User: A phenylalanine on a strand sits at the heart of this site, with acidic residues around the rim. The target is a glutaredoxin domain-containing protein from Chloroflexota, and the binder is an antibody Fv.

Target: MITVFTHPECEYSKMLIDDLEESGENFQNIDLLVDPEFWNSVENVCKGNRMTPLTVYEDGSHQVGYNGVASKF

Starting design: VH: EVQLVQSGAEVKKPGASVKVSCKASGYTFTGHYIHWVRQAPGQGLEWIGGIYPESGFTFYRRKFQGRVTMTADTSTSTVYMELSSLRSEDTAVYYCARVDSLNAAADYWGQGTLVTVSS VL: DVQVTQSPSSLSASVGDRVTITCRSSESLLNSKGTNYLSWYLHKPGKAPQLLIYEASTRASGVPDRFSGSGSGTDFTLTISSLQPEDFATYYCQQSLVLLQTFGQGTKVEIK

Predicted starting complex, target first:
């Protein structure tokens, strides 16, 4: 299952979630406002930066941002 | 052949840290998650977390957040799991396991490392 | 979090018996592509766990035909059609649908 790390104050996170819901794709959303301990996972792949959205695919690959843009916290 | 070889048994005091190594061979190290699983005496298997060595992405069970750190050294094909602030309930056999990239199952396992935490 | 619960916690059986172990997930393990992310493992004291079944029903390489998996969604079954002496062990189901993975509590199969 695709896992997305999102923040409710991040417009790009909202756009990504909307696209996934429209496509009907199964995904798990990890809301970093609700579960801030998971910032650790984002920081490990973003050179210590807190950036959303982060998408982690089933094969272990990842993508930072939505259409090349991300929020930084 | 795929092999995962773990470091030897450790005896630690409460409050100390332990670092267990897992050296992989026989496959493309960077292309698979490595998970860590433990079994305390008389208990079932408990999943701790995982690392994707290529990116360094880690994900830990909430219970272990703040106490566990997983790292990978791609030059030696080795993953490390460090557990800090040890307690007696951390006494367990710790396993590393390779996860198949297509079916998400742990298909190859290390031999296990006994960590004993006693006063 | 996705929880998986096994039944029974233990059982006693004789060589040649048919053994059935169930695993129930708190959420469906079926993805949008029709794959069930449930695996079964065998674990003996002093040995590493061994993968038996992945994707609910596919036997791992080298696993004997007497082991079969079935079920979909939330309810899954491991069947051992004719128990052998080497099959006395603890069996675990595991969900791998989401990053936070979970093992069942285990089912110990003992000699009667």

How should I read the comparisons?

Advisor: All structures and outcomes here are a structural model's predictions, plausible but unverified by measurement. Each step is compared with the template, the best design so far. Binder residues are marked VH or VL, and numbering is sequential along each chain.

User: VL Leu97, in CDR-L3, rests against target Met1, and their backbones share a hydrogen bond. Does Leu97Phe undermine what the template does well?

Advisor: Yes, predicted binding is weaker. No reliable pose emerges, but the rigid ring may fit beside Met1 less easily than leucine does.

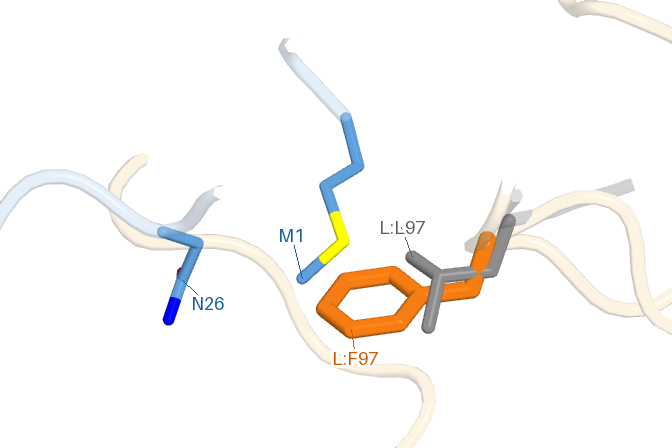
VL Leu97Phe near target Met1 and Asn26, with the old side chain gray, the new one orange and target residues blue. Throughout, dashed lines are the polar contacts of just the one model drawn; the description keeps to bonds found in a majority of the models.

User: VH Ser55, in CDR-H2, grazes target Asn44, Val45 and His62. Say whether Ser55Glu raises binding.

Advisor: It doesn't; predicted binding falls sharply, and the pose is uncertain. A longer, negative side chain is probably hard to accommodate at this spot on an acidic target.

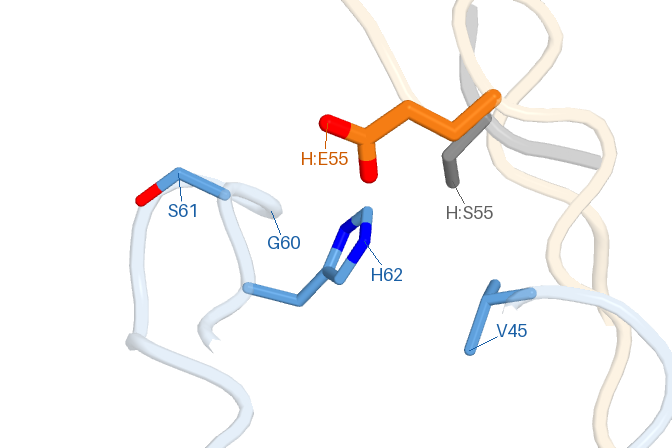
VH Ser55Glu, overlaid on the template's pose, with target Val45, Gly60, Ser61 and His62.

User: VH Phe57, also in CDR-H2, nestles against target Phe5, Ser41, Val45 and Val56. Characterise the effect of VH Ser55Thr/Phe57Arg with VL Leu97Phe.

Advisor: Very unfavourable: modelled binding suffers badly, with no dependable pose. Arginine would put charge into a largely hydrophobic patch, though the blame can't be divided, and VL Leu97Phe hurts by itself.

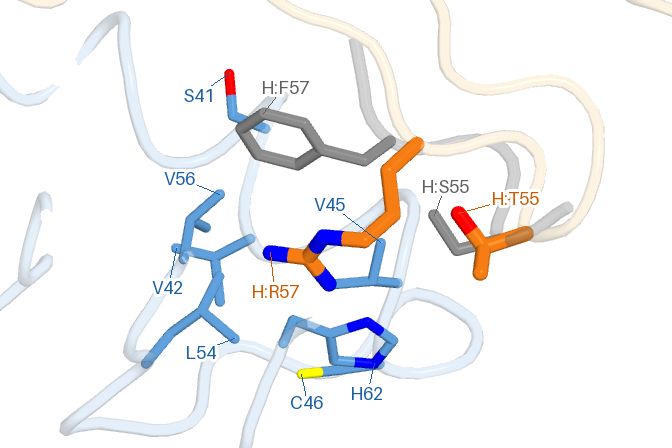
VH Ser55Thr/Phe57Arg, overlaid on the template's pose, near target Ser41, Val45, Val56 and His62.

User: VH Tyr52, in the same loop, lies against target Gly60. What happens with Tyr52Thr?

Advisor: Binding is expected to deteriorate greatly, and the pose is unresolved. Glycine leaves backbone exposed for a flat ring to cover, and threonine is probably too short to do so.

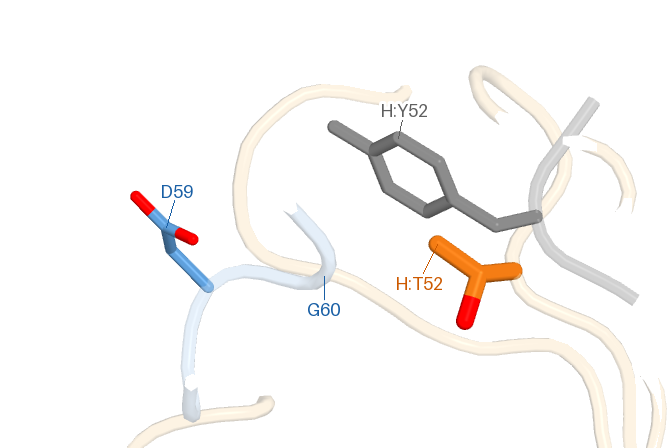
VH Tyr52Thr beside target Asp59 and Gly60.

User: VL Val98, in CDR-L3, contacts target Gln28. Would you keep Val98Glu or drop it?

Advisor: Keep it; predicted binding improves, so it enters the template. Glutamate still leans on Gln28, and the backbone of VL Leu99 gains a hydrogen bond to that residue. The benefit may come from how the loop settles, since no salt bridge appears.

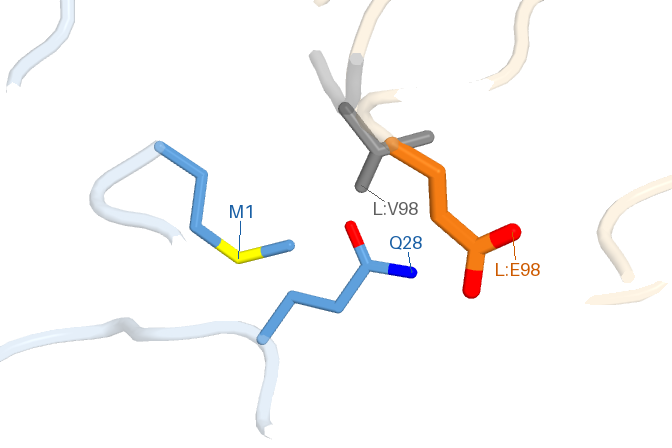
VL Val98Glu with target Met1 and Gln28.

User: In this template, VH Phe59 of CDR-H2 only brushes target Ser41. Is Phe59His neutral?

Advisor: No, it's predicted to be highly detrimental, leaving no trustworthy pose. That light contact doesn't explain the loss. The ring meets target Phe5 and Phe38 in the starting design, so a polar replacement may suit the neighbourhood poorly.

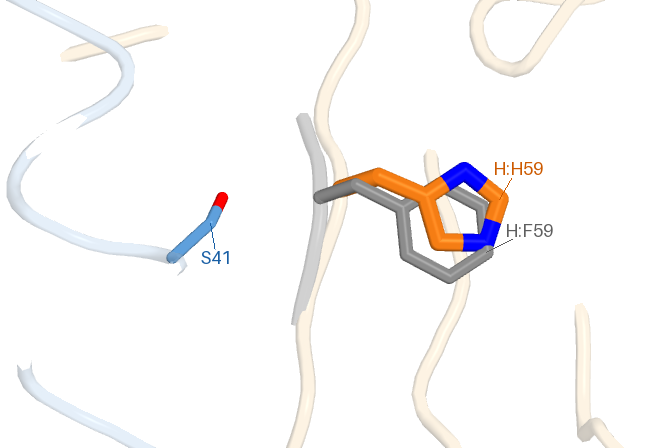
VH Phe59His next to target Ser41.

User: VH Ser101 in CDR-H3 skims target Glu58 and Asp59, VL Tyr37 in CDR-L1 hydrogen-bonds to Glu58, and VL Thr58 in CDR-L2 makes no lasting contact. Does VH Ser101Lys with VL Tyr37Arg/Thr58Asn undermine the template?

Advisor: No, it builds on it: computed binding improves, and all three carry forward. VL Arg37 forms a salt bridge with target Glu58, while VH Lys101 remains marginal and VL Asn58 unengaged. VH Tyr33 gains a hydrogen bond to the backbone of target Tyr57, and VL Ser32 trades a hydrogen bond to target Asn26 for packing. Positive charge facing an acidic loop plausibly helps, but this step isolates no single mutation.

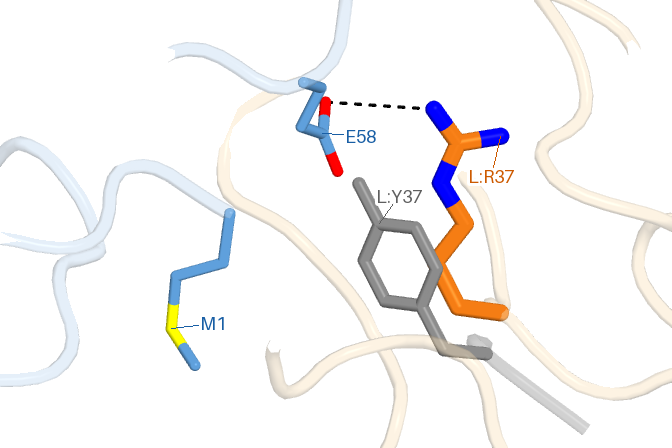
VL Tyr37Arg with target Met1 and Glu58.

User: VL Ser32, in CDR-L1, hydrogen-bonds to target Glu25 and rests on target Asn26, to which its backbone also bonds. Say whether Ser32Asp raises binding.

Advisor: It doesn't; it lowers predicted binding steeply. Aspartate still touches and hydrogen-bonds to Asn26, but the Glu25 bond disappears. VH Tyr52 also loses a hydrogen bond to the backbone of target Asp59, and VL Leu99 leaves target Thr3. Repulsion from Glu25 may shift the wider interface.

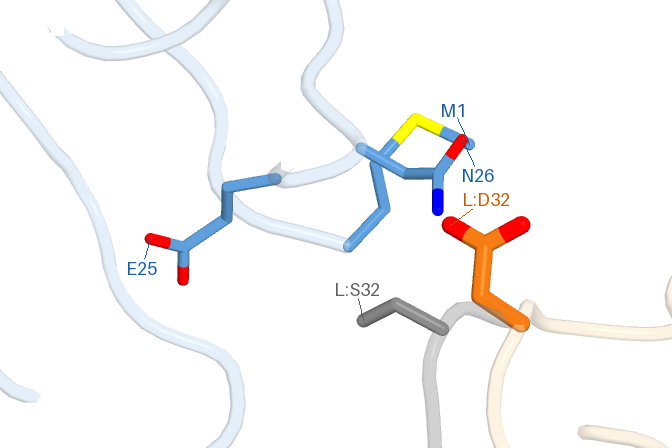
VL Ser32Asp near target Met1, Glu25 and Asn26.

User: Return to VH Phe57, seated on target Phe5, Ser41, Val45 and Val56. How would you characterise Phe57Trp?

Advisor: Strongly unfavourable for predicted binding, and the placement is unclear. Aromatic character alone seems insufficient; tryptophan may be too bulky for the patch.

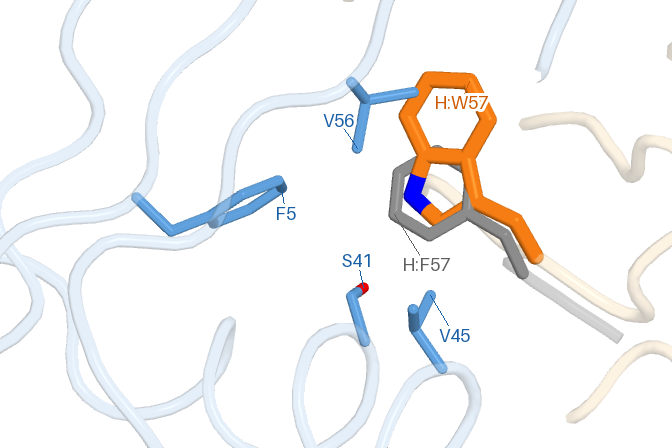
VH Phe57Trp among target Phe5, Ser41, Val45 and Val56.

User: VL Asn31, in CDR-L1, lightly touches target Asn26 and Glu58, and VL Glu98 leans on target Gln28. What happens with VL Asn31Gln/Glu98Gln plus VH Phe57Asn?

Advisor: Modelled binding deteriorates severely, without a clear pose. Losing the ring over the hydrophobic patch is a likely cause, although the VL mutations may contribute.

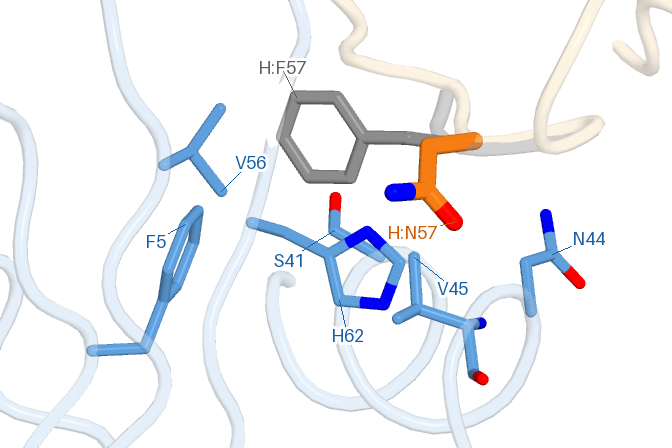
VH Phe57Asn, overlaid on the template's pose, near target Phe5, Ser41, Val45 and Val56.

User: VH Tyr33, in CDR-H1, covers target Gly60 and bonds to the backbone of target Tyr57. Would you keep VH Tyr33Met/Ser55Gly with VL Asn31Val, which also alters two glancing contacts?

Advisor: Drop it; predicted binding suffers heavily, and the contacts can't be read reliably. Methionine lacks tyrosine's ring and hydroxyl, and glycine may loosen CDR-H2, but the three effects are inseparable here.

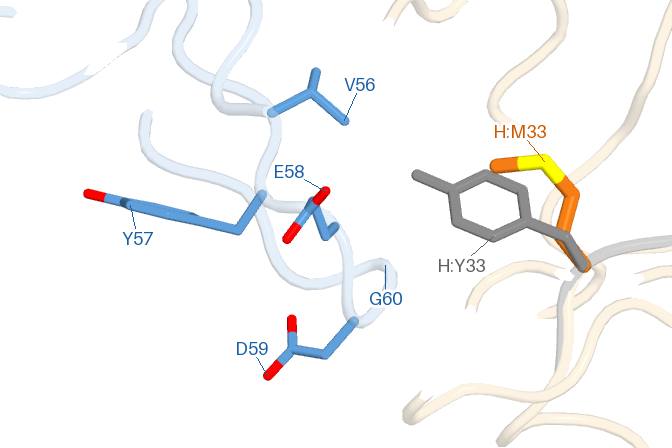
VH Tyr33Met, overlaid on the template's pose, along target Val56 to Gly60.

User: VH Thr58, in CDR-H2, hydrogen-bonds to target Asn44 and, through its backbone, to target Ser41. Is VH Tyr33Thr/Tyr52Ser/Thr58Ile, which also replaces both rings on target Gly60, neutral?

Advisor: No, it's very detrimental to computed binding, and no firm pose results. The small side chains probably leave Gly60 uncovered, while isoleucine has no hydroxyl to offer Asn44. Any of these could matter.

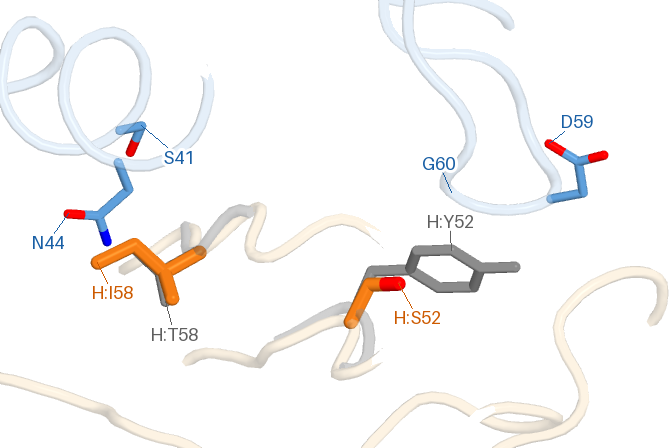
VH Tyr52Ser/Thr58Ile with target Ser41, Asn44, Asp59 and Gly60.

User: VL Arg37 forms the salt bridge with target Glu58. Does Arg37Asn undermine the template?

Advisor: Yes, predicted binding is far weaker. Asparagine makes no stable target contact, presumably because it lacks both the reach and the charge to pair with Glu58.

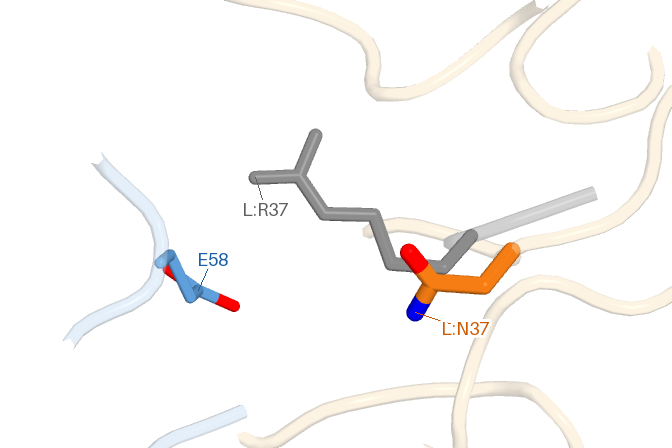
VL Arg37Asn and target Glu58.

User: Say whether VH Phe57His, at the ring contacting target Phe5, Ser41, Val45 and Val56, raises binding.

Advisor: It doesn't; modelled binding drops a long way, and the pose is in doubt. Histidine is smaller and more polar. Taken with tryptophan's result, this suggests the patch needs both phenylalanine's size and its hydrophobicity.

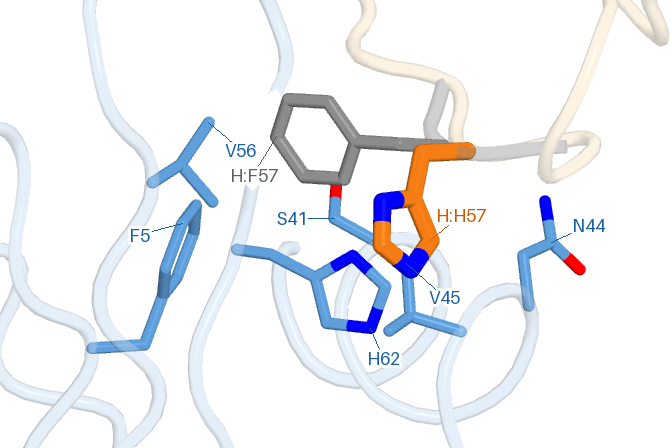
VH Phe57His, overlaid on the template's pose, near target Phe5, Ser41, Val45 and Val56.

User: VL Lys33, in CDR-L1, has no persistent contact with the target. Characterise Lys33Asn.

Advisor: Favourable: predicted binding improves, and the mutation joins the template. Asparagine doesn't engage the target either, but its neighbours do. VL Asn31 gains a hydrogen bond to target Glu58, and VL Ser32 gains bonds to the backbone and side chain of target Asn26. The effect looks indirect, perhaps through the loop's shape.

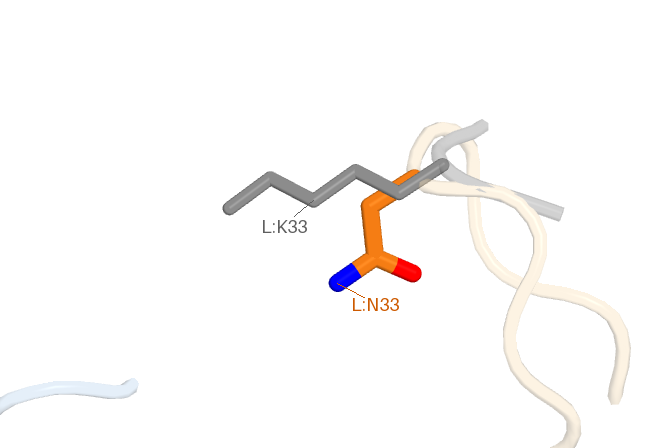
VL Lys33Asn, with no target residue near enough to draw.

User: VH Thr58 still bonds to target Ser41 and Asn44. What happens with Thr58His?

Advisor: Binding is predicted to deteriorate greatly. Yet histidine hydrogen-bonds to target Asn40 and lies against Asn44, its backbone bonds to Ser41 and Asn44, and the VH Gly56 backbone also bonds to Asn44. These contacts don't explain the loss, though threonine's own side-chain bond to Asn44 is gone.

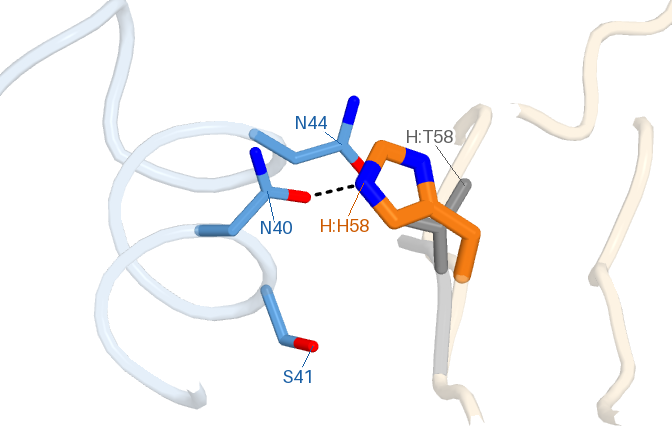
VH Thr58His beside target Asn40, Ser41 and Asn44.

User: With VL Arg37 paired to target Glu58, would you keep Arg37Lys or drop it?

Advisor: Either way; predicted binding hardly shifts, and the template retains arginine. Lysine preserves the salt bridge, although VL Asn31 loses its bond to Glu58. Given asparagine's result at VL position 37, a long, positive side chain seems to be what counts.

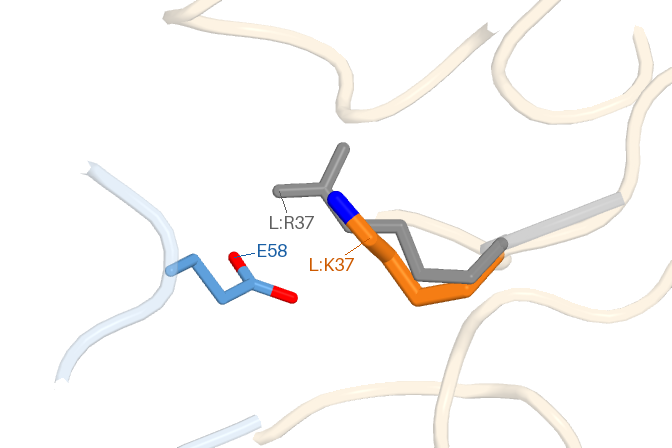
VL Arg37Lys and target Glu58.

User: Which design is best overall?

Advisor: The one carrying VH Ser101Lys and VL Lys33Asn/Tyr37Arg/Thr58Asn/Val98Glu, which is predicted to bind far better than the start.

Final design: VH: EVQLVQSGAEVKKPGASVKVSCKASGYTFTGHYIHWVRQAPGQGLEWIGGIYPESGFTFYRRKFQGRVTMTADTSTSTVYMELSSLRSEDTAVYYCARVDKLNAAADYWGQGTLVTVSS VL: DVQVTQSPSSLSASVGDRVTITCRSSESLLNSNGTNRLSWYLHKPGKAPQLLIYEASNRASGVPDRFSGSGSGTDFTLTISSLQPEDFATYYCQQSLELLQTFGQGTKVEIK

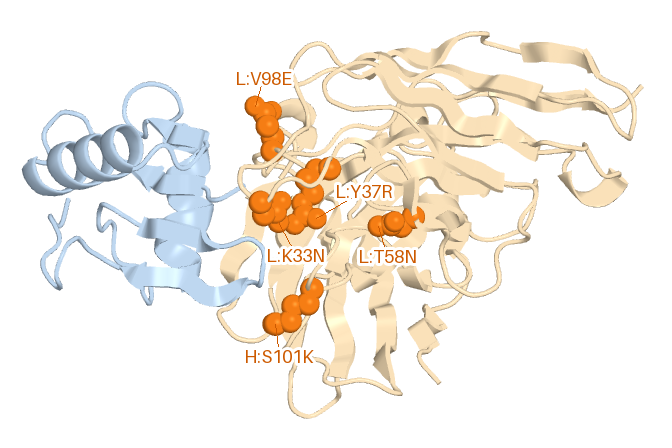
The final complex, with the target pale blue, the binder pale orange and side chains that differ from the start as orange spheres.

User: What does this target want from a binder?

Advisor: In VH, the predictions favour Phe57 on the hydrophobic patch of target Phe5, Val45 and Val56, with VH Phe59 retained nearby. They also favour the rings of VH Tyr33 and Tyr52 over target Gly60, and compact VH Thr58 bonding to the target helix at Ser41 and Asn44.

In VL, they favour arginine or lysine at position 37, opposite target Glu58, and small, neutral VL Ser32 at target Asn26, with VL Asn33 beside it. VL Leu97, Glu98 and Leu99 supply packing and a backbone hydrogen bond around target Met1, Thr3 and Gln28.

They argue against acidic side chains at VH 55 or VL 32, a bigger ring or a polar residue at VH 57, histidine at VH 58 or 59, phenylalanine at VL 97, and short side chains at VH 52 or VL 37.